# Editing a minibinder against a Flavobacteriaceae DUF2528 family protein

The starting design was an 85-residue minibinder that lay against a DUF2528 family protein from Flavobacteriaceae, mainly through one strand and one helix. All structures and binding changes came from a computational model judging predicted interfaces, and none was measured.

Target sequence: MAIKKYTIEYDNWECVIQFNTEKFTEALLNECLNFFVWQYDKKGDLYAEYAKKLAKQVLHLSMDYNKQGIINNFDEEGYPSLKGKDGVKLVSCDTWTFEDDFFTIINAE

Starting design: GEITLKDYIRAVFQQRKDGSPYIIVIDNDAKERQDVADVIVYKDGSFTLVYKPGVKLSPDLEEYVRETASRGVRRMVRRAARRNQ

Co-folded model of the target and the binder:
């Protein structure tokens, strides 16, 4: 199937990343995977593994930007555009934030 | 004033300690946050937004808020289903 779509969850955060495999081919995928030194399941679904890699960077940017802002600021070396022109699209994403009220002191000396 | 959608305007799905869900809009440029709506979740998984008095959001920001609530509610419902297994 030419379109592969993944929902990636991290705690209370999720995003949806879509690949057009006719543009973002297996050859390009393997080049992108090999650009980095990182842990992934080399015997699994490689598009899903790469989606998780992209989601980690999306998560980081979601502390500062909404979806369009993430797309506009997704300029880290080794990553494709998320607009879909290169076959990789950020379809949706949550915002990550830290709530002051969720920090608690569990030990004080 | 009306809050308009910019790249640095973020909508966040949150839950209070009692579990009641609500939406915050954060302006990263102005360093401001505002509780904009409560989320009323029904047993069938549908929801409605109840905006706080005086909140004015542009139409595209209202849509973004609705999308944010939809994702949050879906996650809540999914997690509740897992706990009942």
């Amino acid at each position: 199937m030419a379109i592969k779509k993944y929902t990636i969850e991290y705690d209370n955060w999720e995003c949806v990343i879509q690949f057009n495999t006719e543009k973002f081919t297996e050859a390009l995928l393997n080049e992108c995977l090999n650009f980095f030194v990182w842990q992934y399941d080399k015997k699994g679904d490689l598009y899903a593994e790469y989606a998780k890699k992209l989601a980690k960077q999306v998560l980081h940017l979601s502390m500062d930007y909404n979806k369009q802002g993430i797309i506009n600021n997704f300029d880290e070396e080794g990553y494709p555009s998320l607009k879909g022109k290169d076959g990789v699209k950020l379809v949706s994403c949550d915002t990550w934030t830290f709530e002051d009220d969720f920090f608690t002191i569990i030990n004080a000396e | 004033g009306e809050i308009t959608l910019k790249d640095y305007i973020r909508a966040v799905f949150q839950q209070r300690k009692d579990g009641s869900p609500y939406i915050i809009v954060i302006d990263n440029d102005a360093k401001e946050r505002q509780d904009v709506a409560d989320v009323i979740v029904y047993k069938d998984g549908s929801f409605t937004l109840v905006y706080k008095p005086g909140v004015k959001l542009s139409p595209d920001l209202e849509e973004y808020v609705r999308e944010t609530a939809s994702r949050g509610v879906r996650r809540m419902v999914r997690r509740a289903a897992r706990r009942n297994q």

The binder's first strand and the loop before it hydrogen-bonded to target Asn66 and Thr95, while arginines along its helix faced target Glu9, Glu14 and Asp94. Each step was made on the best design so far, called the reference, and compared with it.

## Step 1: p.Arg10Gln, p.Lys43Glu and p.Tyr64Glu

With p.Arg10Gln, p.Lys43Glu and p.Tyr64Glu present, the binder's predicted hold loosened. On the first strand, Gln10 lost arginine's hydrogen bonds to the backbones of target Met63 and Trp96, though it gained one to target Tyr65. On the helix, Glu64 lost tyrosine's bond to target Thr95. Binder loop position 43 made no lasting contact either way. The blame could not be divided, and the edits were dropped.

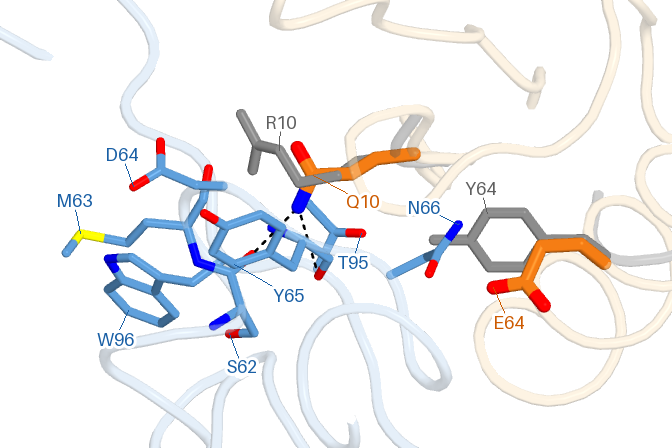
Edits p.Arg10Gln and p.Tyr64Glu near target Met63, Asn66, Thr95 and Trp96, with old side chains gray, new ones orange and target residues blue. Each close-up shows one of several predicted models, with close polar atoms joined by dashes; some don't hold up in repeat predictions, and the text doesn't count them.

## Step 2: p.Arg10Lys, p.Arg71Pro and p.Arg79Asp

Set against the reference, the p.Arg10Lys, p.Arg71Pro and p.Arg79Asp variant was predicted to bind far more weakly and was discarded. It could not be placed reliably on the target. Lysine offers fewer hydrogen-bonding directions than arginine, proline disrupts helices, and Asp79 reversed a charge that had paired with target Glu9, so any of them may have contributed.

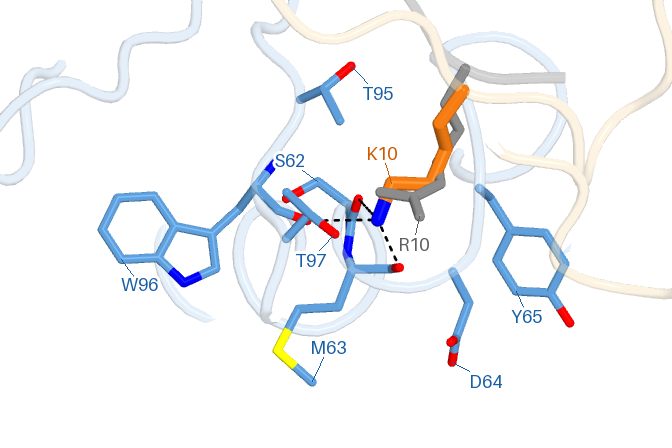
Edit p.Arg10Lys with target Ser62 to Tyr65 and Thr95 to Thr97.

## Step 3: p.Arg71Tyr

Introduced into the reference, p.Arg71Tyr produced a large loss in predicted binding and was not kept. Binder Arg71 had reached from the helix to form a salt bridge with target Asp94 and a hydrogen bond to the target's Cys93 backbone. The variant had no dependable pose, plausibly because a neutral ring could not replace that charge pairing.

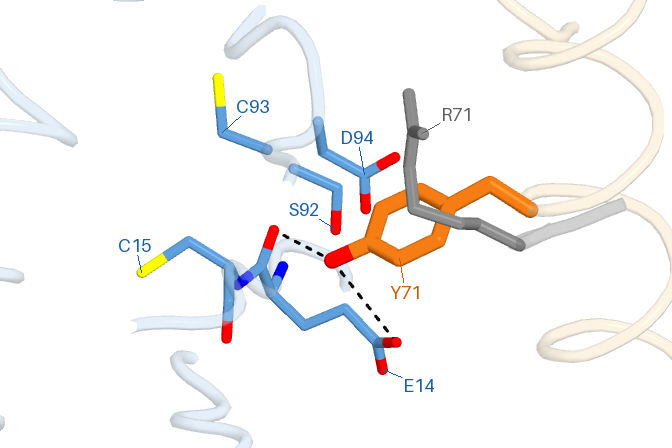
Edit p.Arg71Tyr beside target Glu14, Cys93 and Asp94.

## Step 4: p.Ala11Tyr

The edit p.Ala11Tyr greatly weakened predicted affinity and was dropped. Binder Ala11, on the first strand, had bonded to target Thr95 through its backbone. Tyrosine has the same backbone, so its bulk may have disturbed the strand, but the complex was too uncertain to show this.

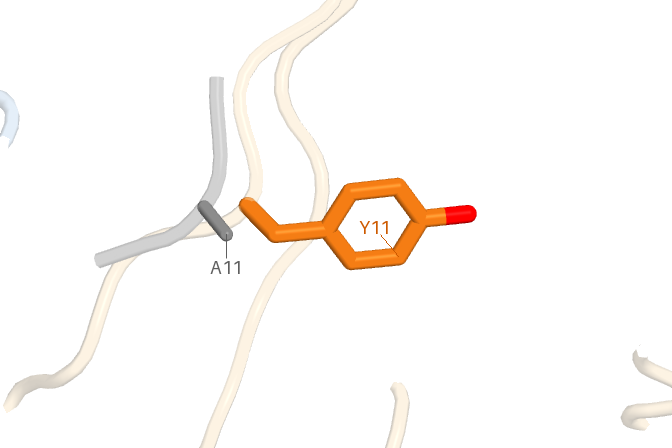
Edit p.Ala11Tyr, with no target residue near enough to draw.

## Step 5: p.Gln15Gly, p.Ile26Lys and p.Arg75Leu

With p.Gln15Gly, p.Ile26Lys and p.Arg75Leu included, the binder was predicted to fall far short of the reference. No trustworthy placement emerged. Leucine could not reproduce the salt bridge from helix residue Arg75 to target Asp94. Binder Gln15 and Ile26 had little or no target contact, though glycine and lysine might have unsettled their strands. The set was discarded.

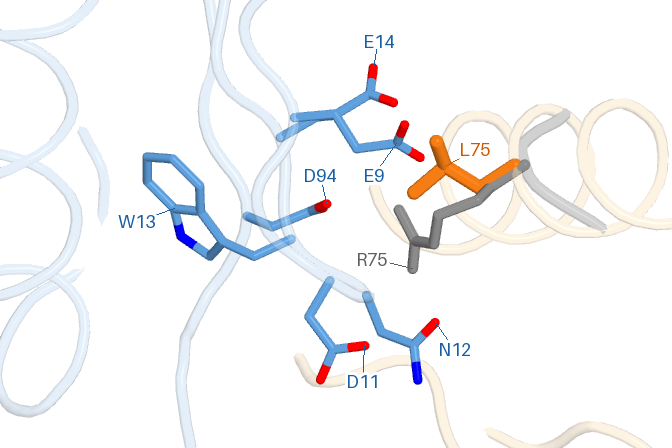
Edit p.Arg75Leu near target Asn12, Glu14 and Asp94, with the variant laid onto the earlier design's pose.

## Step 6: p.Tyr8Arg

With p.Tyr8Arg present, the modelled hold stayed about the same, and the reference was retained. In the binder's opening loop, Arg8 rested against target Tyr65, which tyrosine had only grazed. Losses elsewhere, including the salt bridge from binder Arg78 to target Glu14, may have offset this.

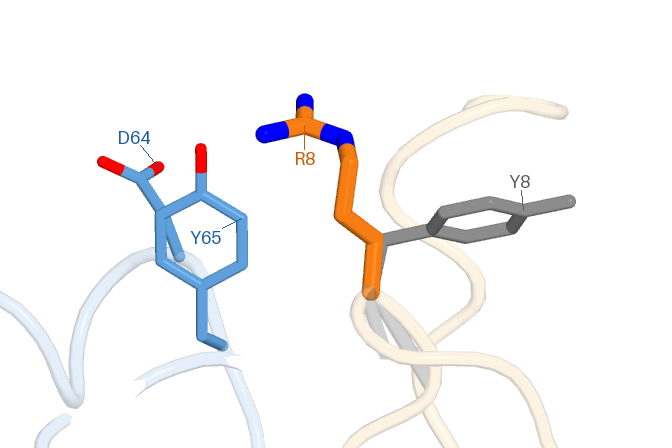
Edit p.Tyr8Arg beside target Asp64 and Tyr65.

## Step 7: p.Gln14Lys

Compared with the reference, the p.Gln14Lys variant was predicted to bind more tightly, and it became the new reference. On the first strand, glutamine's hydrogen bond to target Glu99 gave way to a salt bridge from lysine, while binder Arg33 lost its own bridge to that glutamate. Lys14 was perhaps the better-placed partner for the charge.

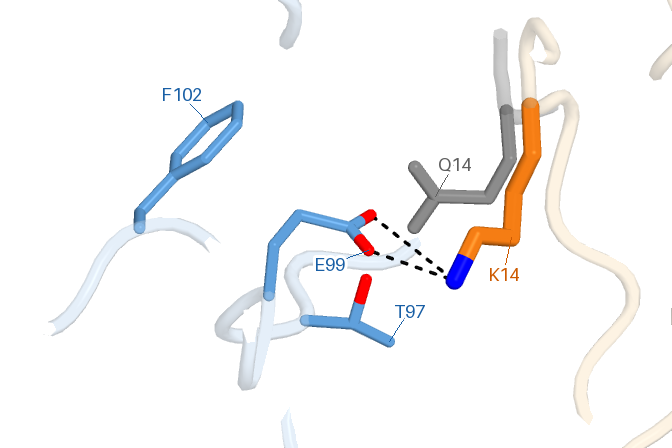
Edit p.Gln14Lys with target Thr97, Glu99 and Phe102.

## Step 8: p.Arg79Ser

Placed in the reference, p.Arg79Ser produced a loss in computed binding and was dropped. Late in the helix, Arg79 had formed a salt bridge with target Glu9 and hydrogen bonds to the target's Asn12 and Asp11 backbone. Serine kept none of these, presumably lacking both reach and charge.

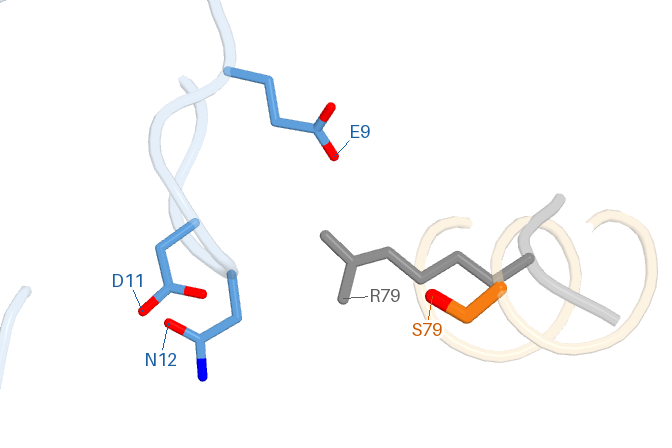
Edit p.Arg79Ser near target Glu9, Asp11 and Asn12.

## Step 9: p.Arg10Tyr, p.Val12His and p.Tyr64Gln

Together, p.Arg10Tyr, p.Val12His and p.Tyr64Gln sharply weakened predicted affinity and were discarded. The original binder residues had all touched target Thr95, and the variant found no convincing position. New rings on the strand may have crowded that patch, although no single cause was isolated.

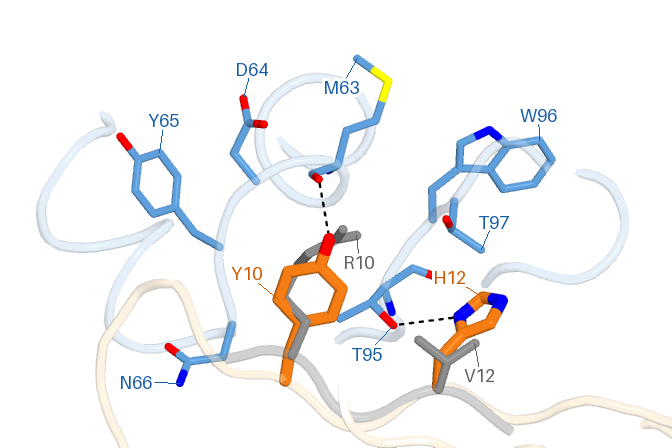
Edits p.Arg10Tyr and p.Val12His with target Met63 to Asn66 and Thr95 to Thr97.

## Step 10: p.Asn28Lys, p.Arg75Gln and p.Arg79Gln

Carrying p.Asn28Lys, p.Arg75Gln and p.Arg79Gln, the binder was expected to underperform the reference by a wide margin. Both helix glutamines still made hydrogen bonds, but the salt bridges to target Glu9, Glu14 and Asp94 from those positions vanished. Binder loop residue Lys28 paired with target Asp64, and binder Arg10 replaced Lys14 opposite target Glu99. The lost helix charge probably outweighed any gain, and the set was dropped.

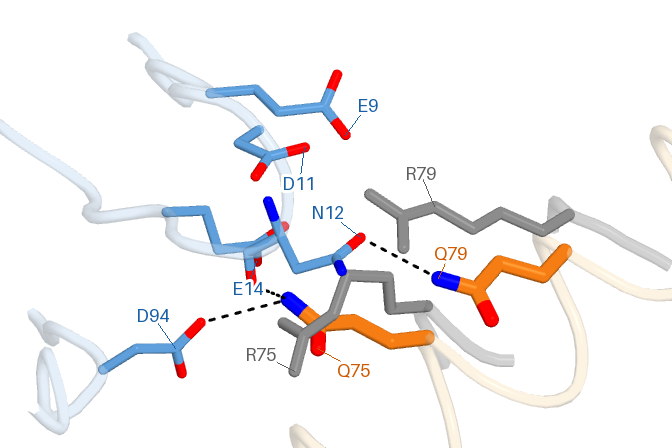
Edits p.Arg75Gln and p.Arg79Gln facing target Glu9, Asn12, Glu14 and Asp94.

## Step 11: p.Asp7Glu, p.Ile9Val and p.Arg74Leu

Once p.Asp7Glu, p.Ile9Val and p.Arg74Leu were present, the predicted hold loosened, so none was kept. The binder's Glu7 in the loop and Val9 in the strand preserved their backbone bonds to target Asn66. On the helix, Leu74 lost the salt bridge to target Glu14, the likeliest cause, though it was not tested alone.

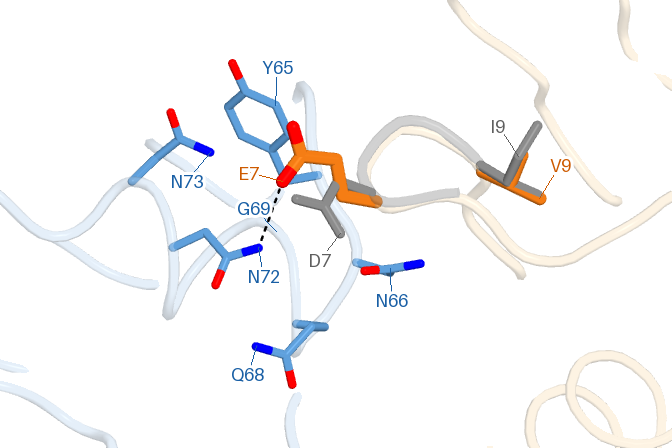
Edits p.Asp7Glu and p.Ile9Val near target Tyr65, Asn66, Gly69 and Asn72.

## Step 12: p.Arg75Ala

Against the reference, the p.Arg75Ala variant was modelled as binding far more weakly and was discarded. Binder Arg75 had bridged target Glu14 and Asp94 and bonded to the target's Asn12 backbone. Alanine made no lasting contact, and a new bridge from binder Arg82 to target Glu9 did not compensate. This suggested that the placement of the helix's charge mattered.

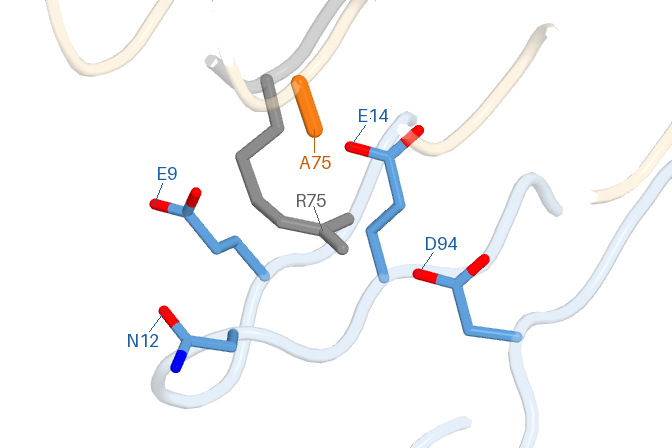
Edit p.Arg75Ala with target Glu9, Asn12, Glu14 and Asp94.

## Step 13: p.Val12Ala

Introduced into the reference, p.Val12Ala produced a gain in predicted binding and was carried forward. On the first strand, valine had lain against target Thr95 and Thr97. Alanine kept only the former contact, while binder Lys14 gained a hydrogen bond to target Thr97. The smaller side chain may have made room for the lysine.

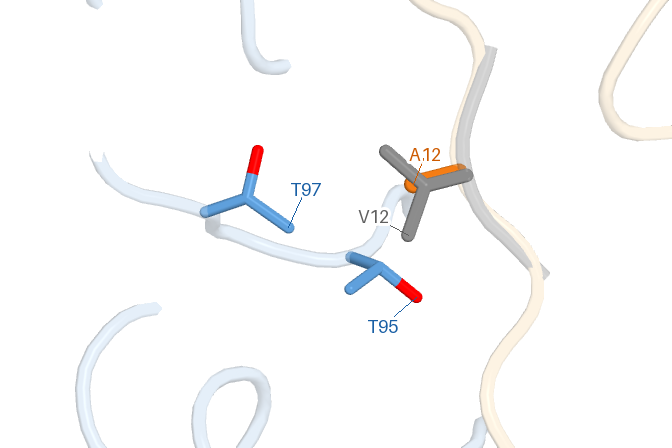
Edit p.Val12Ala beside target Thr95 and Thr97.

## Step 14: p.Asp7Pro, p.Asn28Ser and p.Arg82Glu

Jointly, p.Asp7Pro, p.Asn28Ser and p.Arg82Glu improved predicted affinity, and all entered the reference. Binder Pro7 kept the backbone bond to target Asn66 but lost contact with target Gly69 and Asn72. Binder Ser28 bonded to the target's Asp64 backbone instead of its Met63 backbone, and helix position 82 remained unengaged. These contacts did not explain the gain. Proline may have stiffened the loop, but no edit could be credited individually.

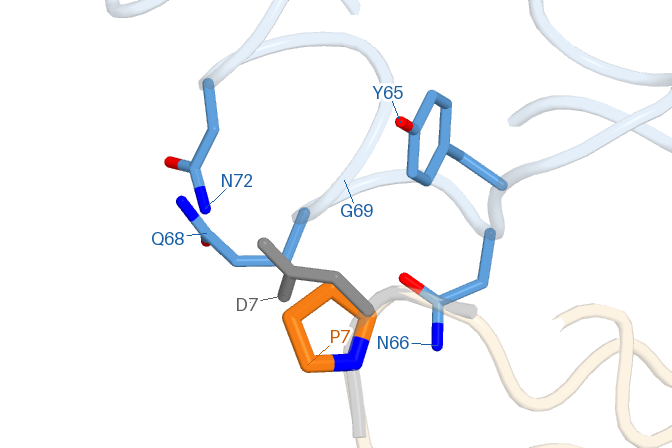
Edit p.Asp7Pro near target Asn66, Gly69 and Asn72.

## Step 15: p.Arg10Gly

With p.Arg10Gly included, the binder was predicted to underperform the reference, and the edit was dropped. Glycine gave up arginine's hydrogen bonds to the backbones of target Ser62, Met63 and Trp96, along with most of its packing. Binder Ile26 settled against target Thr95 and Thr97, perhaps cushioning the loss.

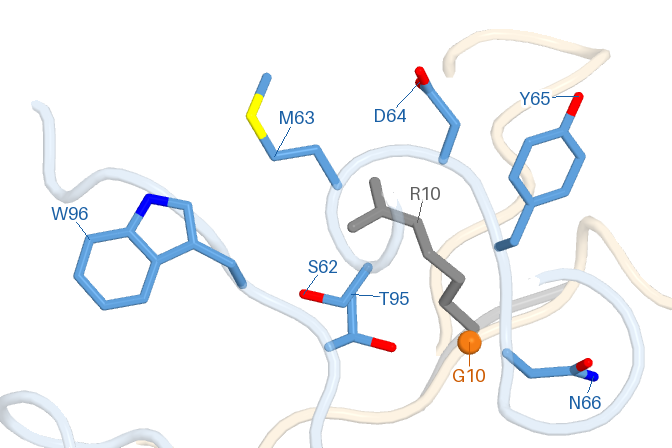
Edit p.Arg10Gly with target Ser62 to Asn66, Thr95 and Trp96.

## Step 16: p.Leu5His, p.Lys6Gln and p.Arg74Tyr

When p.Leu5His, p.Lys6Gln and p.Arg74Tyr were present, the computed hold loosened greatly, and the set was discarded. In the binder's loop, Gln6 kept the backbone bond to target Asn66, while His5 lost leucine's faint touch there. Tyr74 on the helix lost the salt bridge to target Glu14. As in step 11, missing charge was a plausible but unisolated cause.

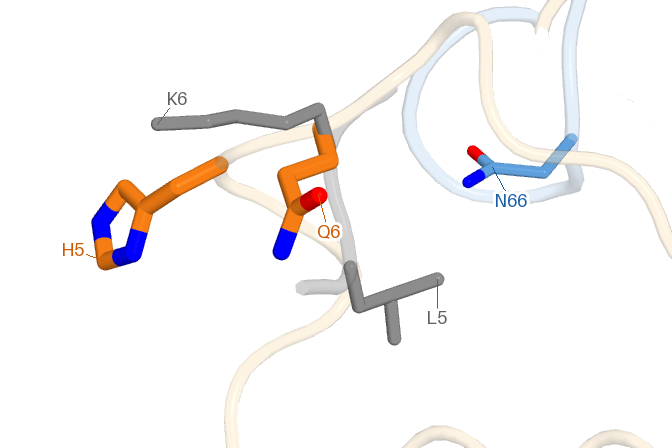
Edits p.Lys6Gln and p.Leu5His beside target Asn66.

## Step 17: p.Ala11Ser

The p.Ala11Ser variant and the reference were predicted to bind about equally, so alanine stayed. Serine preserved the strand's backbone bond to target Thr95. Taken with step 4, this suggested that the position tolerated a small side chain but not a bulky one.

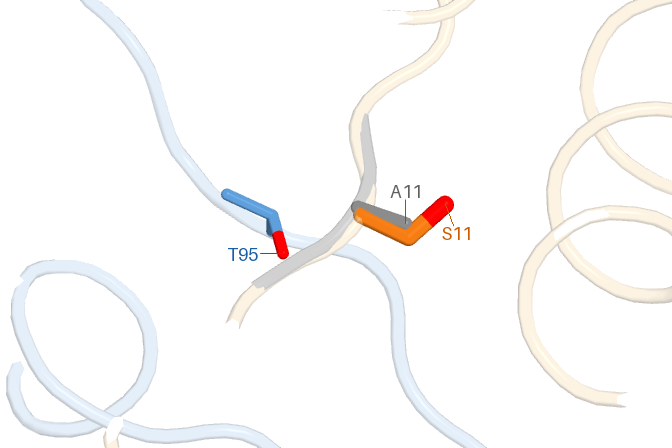
Edit p.Ala11Ser next to target Thr95.

## Step 18: p.Leu5Ser

Added to the reference, p.Leu5Ser produced a loss in predicted binding and was not kept. Binder loop residue Leu5 had only brushed target Asn66, and serine made no lasting contact. So small a change did not account for the result, especially as binder Ile3 gained a backbone bond to target Asn66.

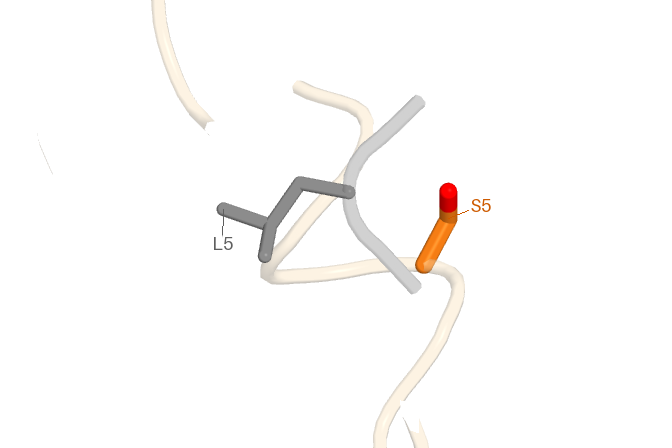
Edit p.Leu5Ser, with the old binder laid onto the new pose and no target residue near enough to draw.

## The resulting design

The best design carried p.Asp7Pro, p.Val12Ala, p.Gln14Lys, p.Asn28Ser and p.Arg82Glu. It was predicted to bind far better than the start, with a confidently modelled interface.

Final design: GEITLKPYIRAAFKQRKDGSPYIIVIDSDAKERQDVADVIVYKDGSFTLVYKPGVKLSPDLEEYVRETASRGVRRMVRRAAERNQ

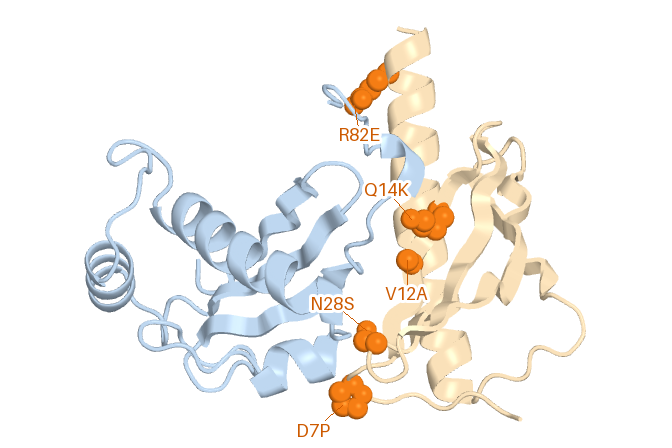
The whole final complex, with the target pale blue, the binder pale orange and side chains that differ from the start as orange spheres.

## What the target wanted from a binder

The predictions favored long, positive side chains at binder positions 71, 75 and 79, facing target Glu9, Glu14 and Asp94. Binder Arg74 probably belonged with them, though it was changed only in combination, and Arg78 joined the same network but went untested.

On the binder's first strand, they favored Arg10 for bonding to the target backbone, small residues at 11 and 12, and lysine at 14 beside target Thr97 and Glu99. Binder positions 6, 7 and 9 held target Asn66 through backbone bonds that survived side-chain changes, with binder Ser28 and Tyr64 adding nearby contacts. Leucine was preferred at binder position 5 for unclear reasons.

The predictions argued against neutralizing or reversing the helix's interface charges, removing the Arg10 side chain, and adding bulk where the strand ran past target Thr95.